Researcher: The surface to be covered is an exposed strand edge and the neighbouring loops of YbaK, a Cys-tRNA(Pro)/Cys-tRNA(Cys) deacylase from Rhizobacter sp.

The target sequence is: MTEAPQSISFKAMARRQQALAALIMQDQDARALVVLMHGDCKVSTKNLARQIGAKSVEPCTPEMANRHSGYLVGGTSPFGTRRVMPVFIESTILQLPKILINGGRRGYLVGIAPQVCVDLLAARPVQCALTELI

The starting minibinder, 75 residues long, is: MILIGPKGVEIYKEDEEGMKLVAKYDDKAREKLLELFKDLREDLEEEFGDKEEVEAEFNRVYNVVRALFPDFELD

Backbone model:
């Protein structure tokens, strides 16, 4: 190969764990919060609740997530949300040199250093990633 | 003032060939961002007939960029 393309497939980005999901969740009192997670990992709501001092945490419905964030499914970003919400970030994400997050609309991604989430969103590190292993 | 965002920010748009870099922080970041939003509006107006829906979709992307570049404004 004598030339590197300027574009790479979304699947290649997700496979390298650079593409993140921004998940809108709520605690037992229906207080909204944001979790930044690897795009190919699930969130342990039990571990998350324990670490943030909540009794329980669950995903918001798409309708409720839209009301809190202003974004639609497939385009949810932690930046520029309608309401300010606490942001939590899976700690292993902070070890990556670059992450890709949604840019507010499906098909748009923003590439940033993960530290930007700490600095601009006050994101708190948590350990809540689940792997699909037996 | 936050010094971190602009130097580490890249914006990608998906097309038929995959994700393409359309803006990166540099000396011409404002010009590239203006181009991005001009193209975005044209794409949305072709996709949607409803002006309210076009504005809603446009503002979702604009709000992300504004959060990363607080001094960036459209005219």
């Amino acid at each position: 190969m004598t030339e590197a393309p300027q574009s790479i497939s979304f699947k290649a980005m997700a496979r390298r764990q650079q593409a993140l999901a921004a998940l809108i969740m709520q605690d037992q009192d229906a207080r909204a919060l944001v979790v930044l997670m690897h795009g190919d990992c699930k969130v342990s709501t039990k571990n998350l609740a324990r670490q943030i001092g909540a009794k329980s945490v669950e995903p918001c419905t798409p309708e409720m997530a839209n009301r809190h964030s202003g974004y639609l499914v497939g385009g949810t970003s932690p930046f520029g949300t309608r309401r300010v919400m606490p942001v939590f970030i899976e700690s292993t994400i902070l070890q990556l040199p670059k992450i890709l997050i949604n840019g507010g609309r499906r098909g748009y991604l923003v590439g940033i250093a993960p530290q930007v989430c700490v600095d601009l969103l006050a994101a708190r590190p948590v350990q809540c990633a689940l792997t699909e292993l037996i | 003032m936050i010094l971190i965002g602009p130097k580490g920010v890249e914006i990608y748009k998906e097309d038929e060939e995959g994700m393409k870099l359309v803006a990166k922080y540099d000396d011409k970041a404002r010009e590239k961002l203006l181009e991005l939003f001009k193209d975005l509006r044209e794409d949305l107006e072709e996709e949607f007939g409803d002006k309210e829906e076009v504005e809603a979709e446009f503002n979702r992307v604009y709000n992300v960029v504004r959060a990363l570049f607080p001094d960036f404004e459209l005219d």

How do they meet?

Modeller: Every structure and outcome here is a computed prediction rather than a measurement. The binder's first strand pairs with the backbone of target G107, L109 and G111. Its two helices cover target Y71, F79 and Y108 and flank target R105.

Researcher: What happens with E10→I and A67→R?

Modeller: Binder E10, on the first strand, forms a salt bridge with target K98 and a backbone hydrogen bond with target G111. Binder A67, on the second helix, rests against target F79. The mutant ranks far lower than the start and has no reliable pose. Losing a charge pair could be responsible, as could pushing a long, charged side chain against an aromatic patch.

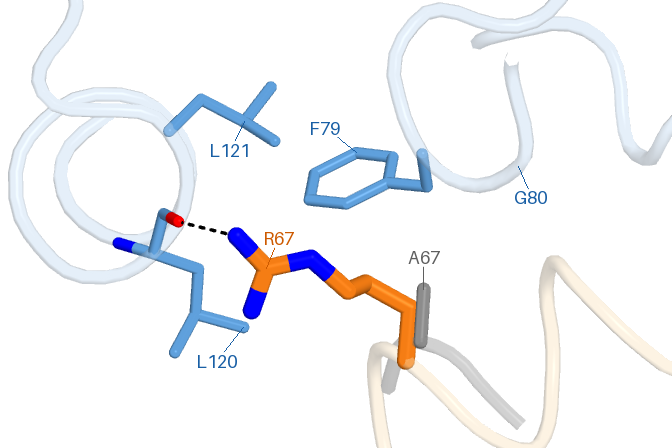
Binder A67→R near target F79 and L120, with the old side chain gray, the new one orange and target residues blue. In every panel, a dashed line is a polar contact in that particular model; only those that persist from model to model count as bonds in the text.

Researcher: And I11→V with E57→I?

Modeller: Binder I11, on the first strand, grazes target L109, while E57 on the second helix pairs with target R105. This ranks far lower, with no dependable placement. Isoleucine cannot balance arginine's charge, a plausible cause, though the valine may contribute.

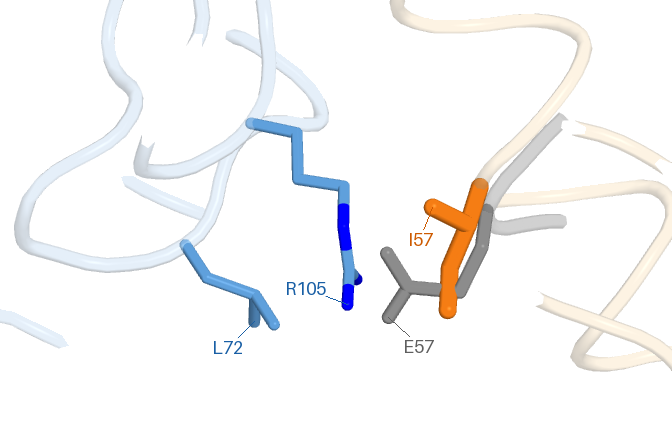
Binder E57→I beside target L72 and R105.

Researcher: What about K13→F and V64→W?

Modeller: The binder's strand residue K13 lies against target Y108, and its helix residue V64 against target Y71 and G103. Predicted binding is far weaker, and the pose is uncertain. Tryptophan may be too bulky for the space valine fills, but this pair cannot separate the changes.

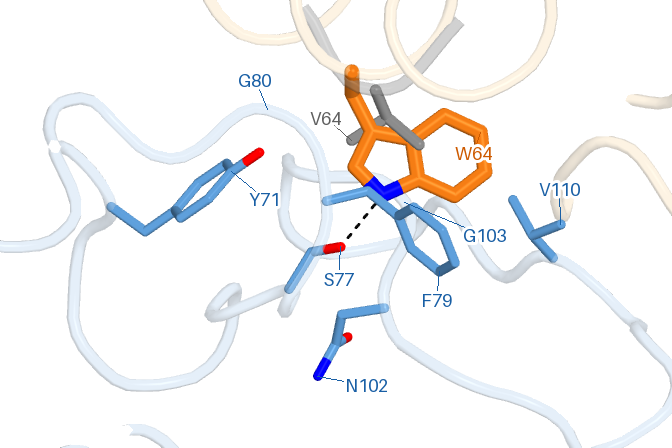
Binder V64→W among target Y71, F79 and G103.

Researcher: How do Y12→F and L44→M fare?

Modeller: Binder Y12 touches target M13 and L100 and pairs with the backbone of target L109. Binder L44, on the first helix, meets target R105. The mutant ranks lower. Methionine still meets the arginine, but the pose shifts, and binder F12 keeps only target M13. Disturbed strand pairing may explain the drop.

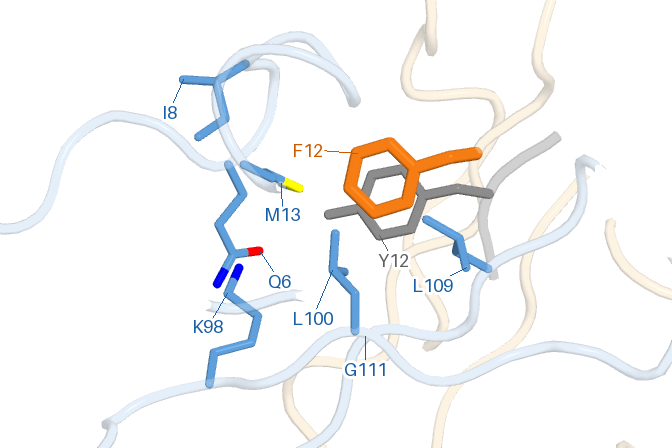
Binder Y12→F near target M13, K98, L100 and L109.

Researcher: Suppose the changes are E17→S and L40→N.

Modeller: Binder E17, in a loop, brushes target S7, and L40 on the first helix leans on target Y108. The mutant ranks far lower, without a trustworthy pose. Short, polar asparagine may cover the tyrosine ring poorly, although the loop change cannot be excluded.

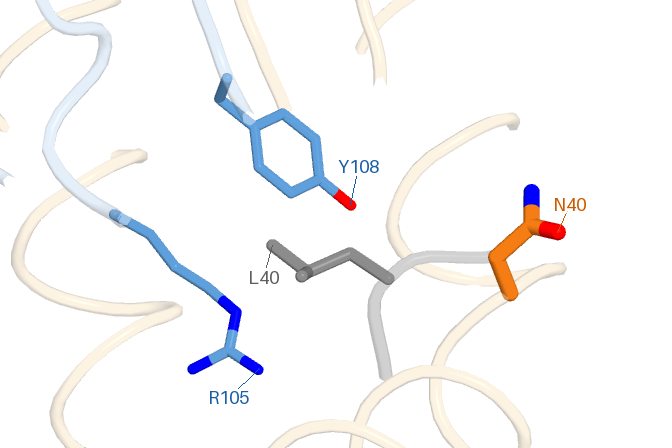
Binder L40→N, laid onto the earlier design's pose, near target R105 and Y108.

Researcher: What do E10→Y and E47→F do?

Modeller: Both binder glutamates form salt bridges, E10 with target K98 and E47, on the first helix, with target R105. The mutant is predicted to bind far more weakly, and no clear pose emerges. Removing partners for both positive side chains is the likely cost.

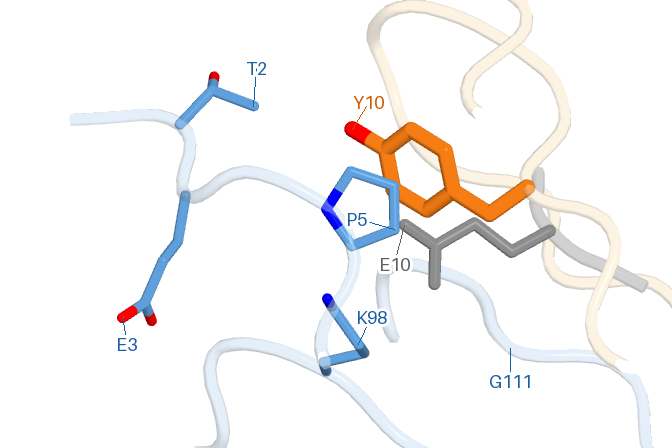
Binder E10→Y beside target K98 and G111.

Researcher: And E47→F paired with E57→D?

Modeller: Both original binder residues form salt bridges with target R105. This ranks lower. Binder D57 keeps its bridge, F47 finds no steady contact, and binder R60 and V61 lose target G104 and R105 respectively. Since a pose survives E47→F here, E10→Y probably contributes to the previous, larger drop.

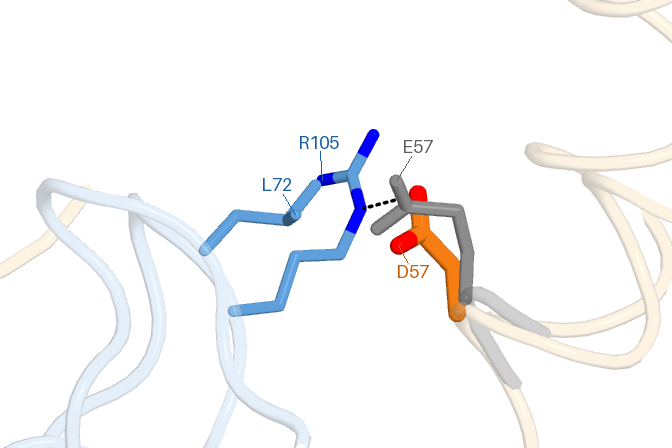
Binder E57→D next to target L72 and R105.

Researcher: What about I4→M and G8→A?

Modeller: Both are binder loop positions: I4 has no steady contact, and G8 skims target G111. The mutant ranks higher and becomes the running best. Binder M4 also lacks a steady partner, A8 lightly touches target G111 and I112, and binder Y12 gains a hydrogen bond to target K98. The loop may settle the adjoining strand differently, but neither change can be credited alone.

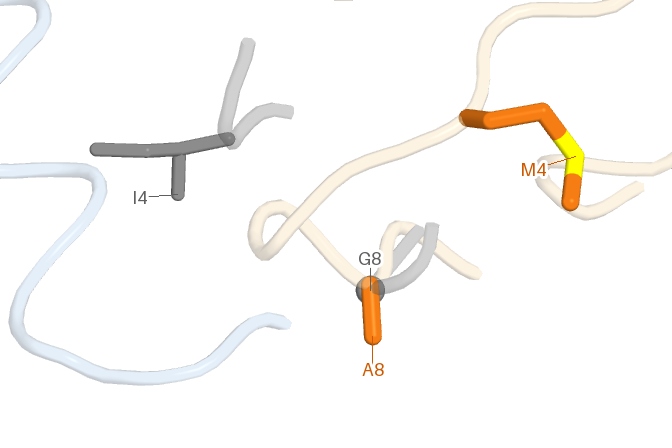
Binder I4→M and G8→A, with the old binder laid onto the new pose and no target residue close enough to draw.

Researcher: From there, what do V9→A and K32→E give?

Modeller: Binder V9, just before the first strand, sits against target I112, while K32 on the first helix has no stable contact. Predicted binding is weaker. Binder A9 only grazes target G111 and I112, and binder E32 stays unengaged, so reduced hydrophobic contact seems the likelier cause.

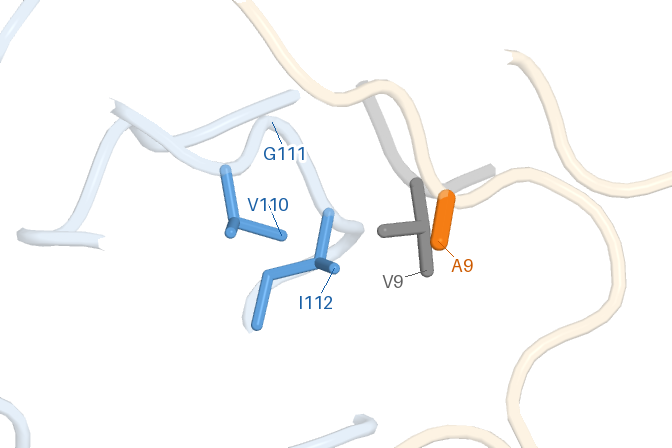
Binder V9→A near target V110, G111 and I112.

Researcher: How about A8→G with E35→K?

Modeller: Binder A8 brushes target G111 and I112, and E35 on the first helix has no steady target partner. This ranks higher, so both changes carry forward alongside I4→M. The restored glycine lightly touches target K98 and G111, binder K35 makes no lasting contact, and binder Y12 loses its hydrogen bond to target K98. These contacts do not explain the gain.

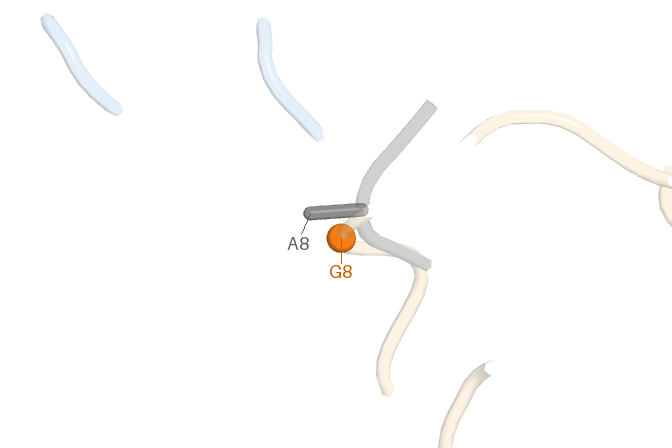
Binder A8→G, with no target residue near enough to draw.

Researcher: And Y25→H with E55→D?

Modeller: Neither binder Y25, in a loop, nor E55, on the second helix, steadily touches the target. The mutant is predicted to bind more tightly and becomes the running best. The replacements make no steady contacts either, so any effect is presumably indirect.

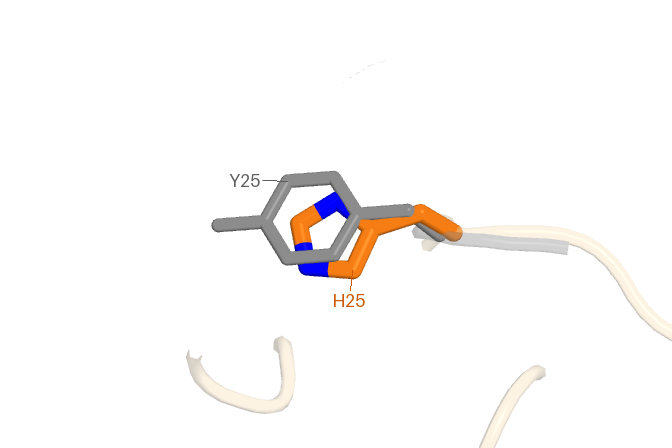
Binder Y25→H, with no target residue within drawing range.

Researcher: What follows from V9→S and E14→H?

Modeller: Binder V9 contacts target I112, and E14, on the first strand, touches target G107 and pairs with its backbone. The mutant ranks lower. Histidine keeps those contacts and adds target Y108 and L109, but serine only skims target G111 and I112. Target K98 also loses a hydrogen bond to binder G8's backbone and its packing against binder E10. As with alanine, a small side chain at position 9 may loosen this end of the strand.

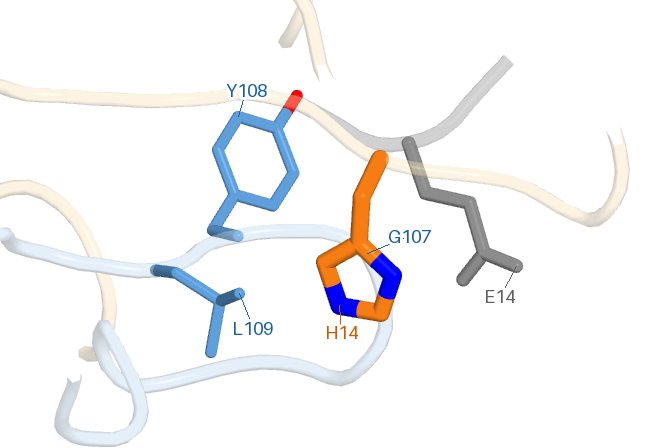
Binder E14→H beside target G107, Y108 and L109.

Researcher: What about I11→M and L40→E?

Modeller: Binder I11 grazes target L109, and binder L40 covers target Y108. The mutant ranks about the same, so the running best stays. Both new side chains contact target Y108, and binder E40 also hydrogen bonds to it and forms a salt bridge with target R105. Glutamate is longer than asparagine and reaches polar partners here, which may just repay the cost of partly burying a charge.

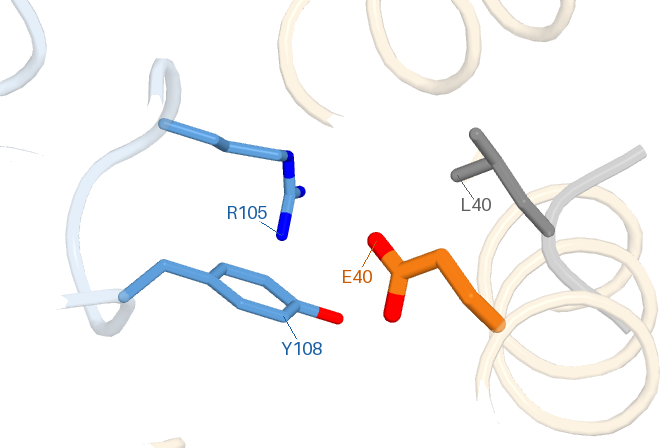
Binder L40→E with target R105 and Y108.

Researcher: How do V9→I and L68→Q compare?

Modeller: Binder V9 meets target I112, while L68 on the second helix nestles against target F79 and V110. This ranks far lower, and its placement is unresolved. A polar amide probably suits that hydrophobic patch poorly, though the larger isoleucine could also interfere.

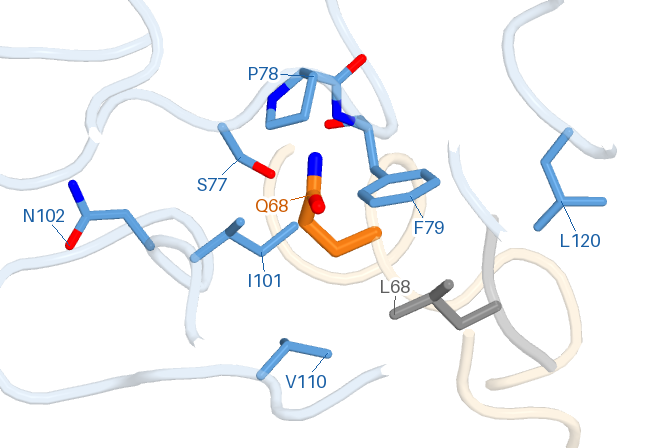
Binder L68→Q, laid onto the earlier design's pose, near target F79, I101 and V110.

Researcher: Suppose we take E14→F and L44→Y.

Modeller: Binder E14 pairs with target G107, and binder L44 lies along target R105. The mutant is predicted to bind more weakly. Both contacts persist, phenylalanine adds target F10, and tyrosine hydrogen bonds to the arginine, while binder M19 trades target L109 for L100. The contacts offer no clear reason for the drop.

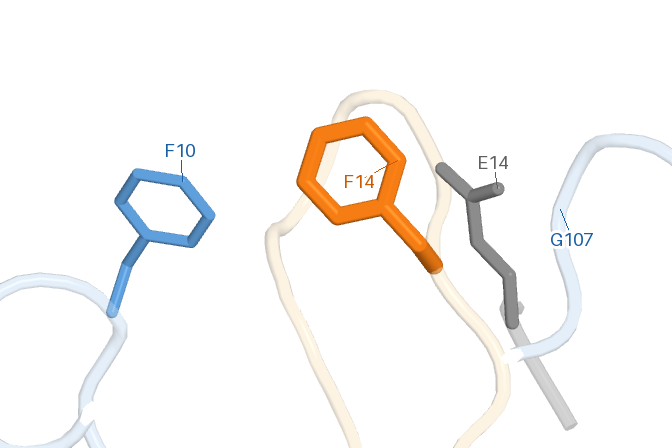
Binder E14→F near target F10 and G107.

Researcher: And Y12→M with V61→N?

Modeller: In the running best, binder Y12 touches target L100 and pairs with target L109, while V61 on the second helix meets target R105. The mutant ranks lower. Methionine retains both contacts. Asparagine leaves the arginine to touch target Y108 and hydrogen bond to the backbone of target G103, and binder R60 loses target G104. The new bond may not compensate for looser packing on that loop.

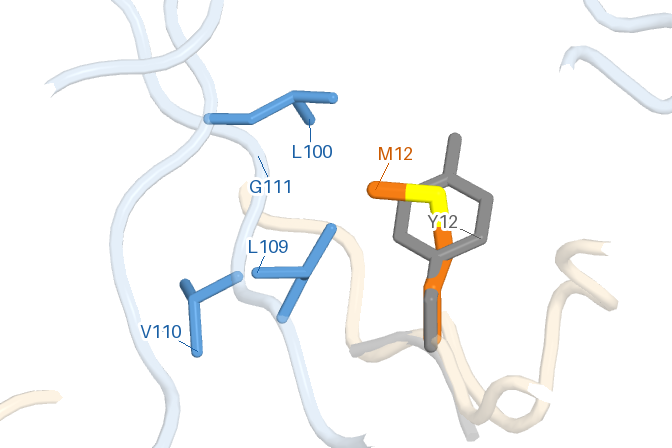
Binder Y12→M beside target L100 and L109.

Researcher: What happens with K13→F and N63→Q?

Modeller: Binder K13 rests on target Y108, and N63 on the second helix touches target G80. Predicted binding is essentially unchanged, and neither change is kept. Both contacts remain, with phenylalanine also reaching target G107. Its tolerance here suggests that V64→W is the main problem in the earlier pairing.

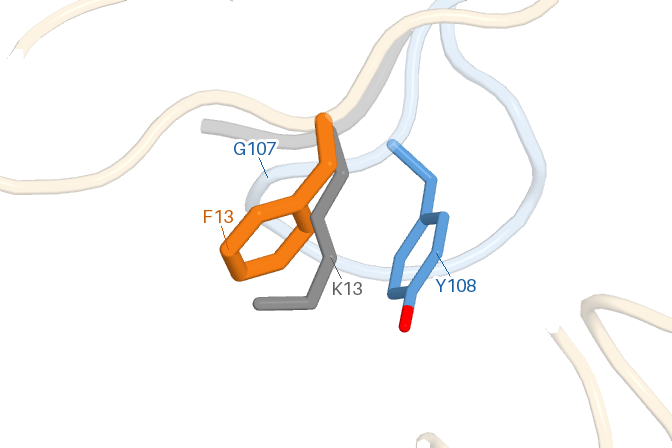
Binder K13→F near target G107 and Y108, with the old binder laid onto the new pose.

Researcher: What about R60→I and V61→G?

Modeller: Binder R60, on the second helix, hydrogen bonds to the backbone of target G70 and lies across target Y71, L72 and G104. Binder V61 contacts target R105. The mutant ranks far lower. Isoleucine keeps only target Y71 and G104, and glycine merely brushes target G103. The missing hydrogen bond and thinner packing probably both matter, and glycine may also destabilize the helix.

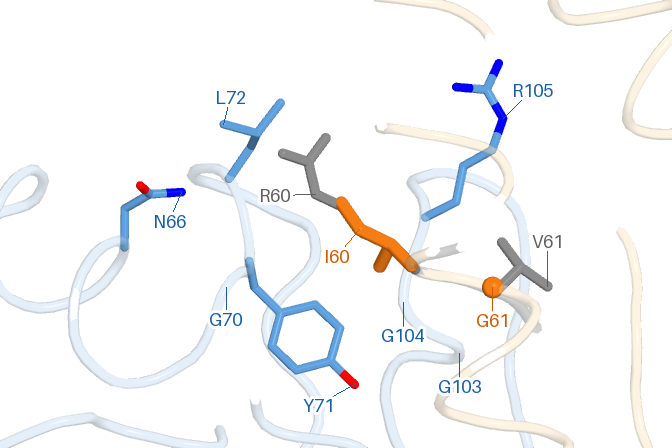
Binder R60→I and V61→G among target G70, Y71, L72, G104 and R105.

Researcher: Which design is best overall?

Modeller: The one carrying I4→M, Y25→H, E35→K and E55→D, with glycine restored at position 8. It ranks far higher than the start and has a confidently predicted interface, although none of these four residues steadily touches the target.

Its sequence is: MILMGPKGVEIYKEDEEGMKLVAKHDDKAREKLLKLFKDLREDLEEEFGDKEEVDAEFNRVYNVVRALFPDFELD

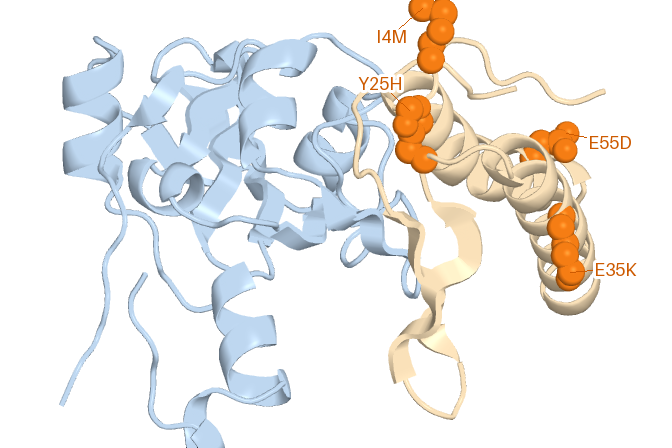
The whole final complex, with the target pale blue, the binder pale orange and side chains that differ from the start as orange spheres.

Researcher: So what does this target want from a binder?

Modeller: The predictions favor a strand whose positions 10, 12 and 14 pair with the backbone of target G111, L109 and G107. Along it, they favor valine at 9 against target I112, glutamate at 10 for target K98, and tyrosine at 12 over target L100. On the binder's helices, they favor acids at 47 and 57 around target R105, supported by aliphatic side chains at 44 and 61, and arginine at 60 reaching target G70. Modestly sized nonpolar residues at 64, 67 and 68 suit the patch formed by target Y71, F79 and V110. Target Y108 appears more accommodating, accepting lysine or phenylalanine at binder position 13 and leucine or glutamate at 40.

Because the changes come in pairs, these preferences are inferences. The predictions argue against removing the salt-bridging acids, shrinking positions 9 or 60, putting bulky residues at 64 or 67, and making 68 polar. Extra contacts alone do not ensure a higher rank, and the favored designs preserve the existing interface while varying residues outside it.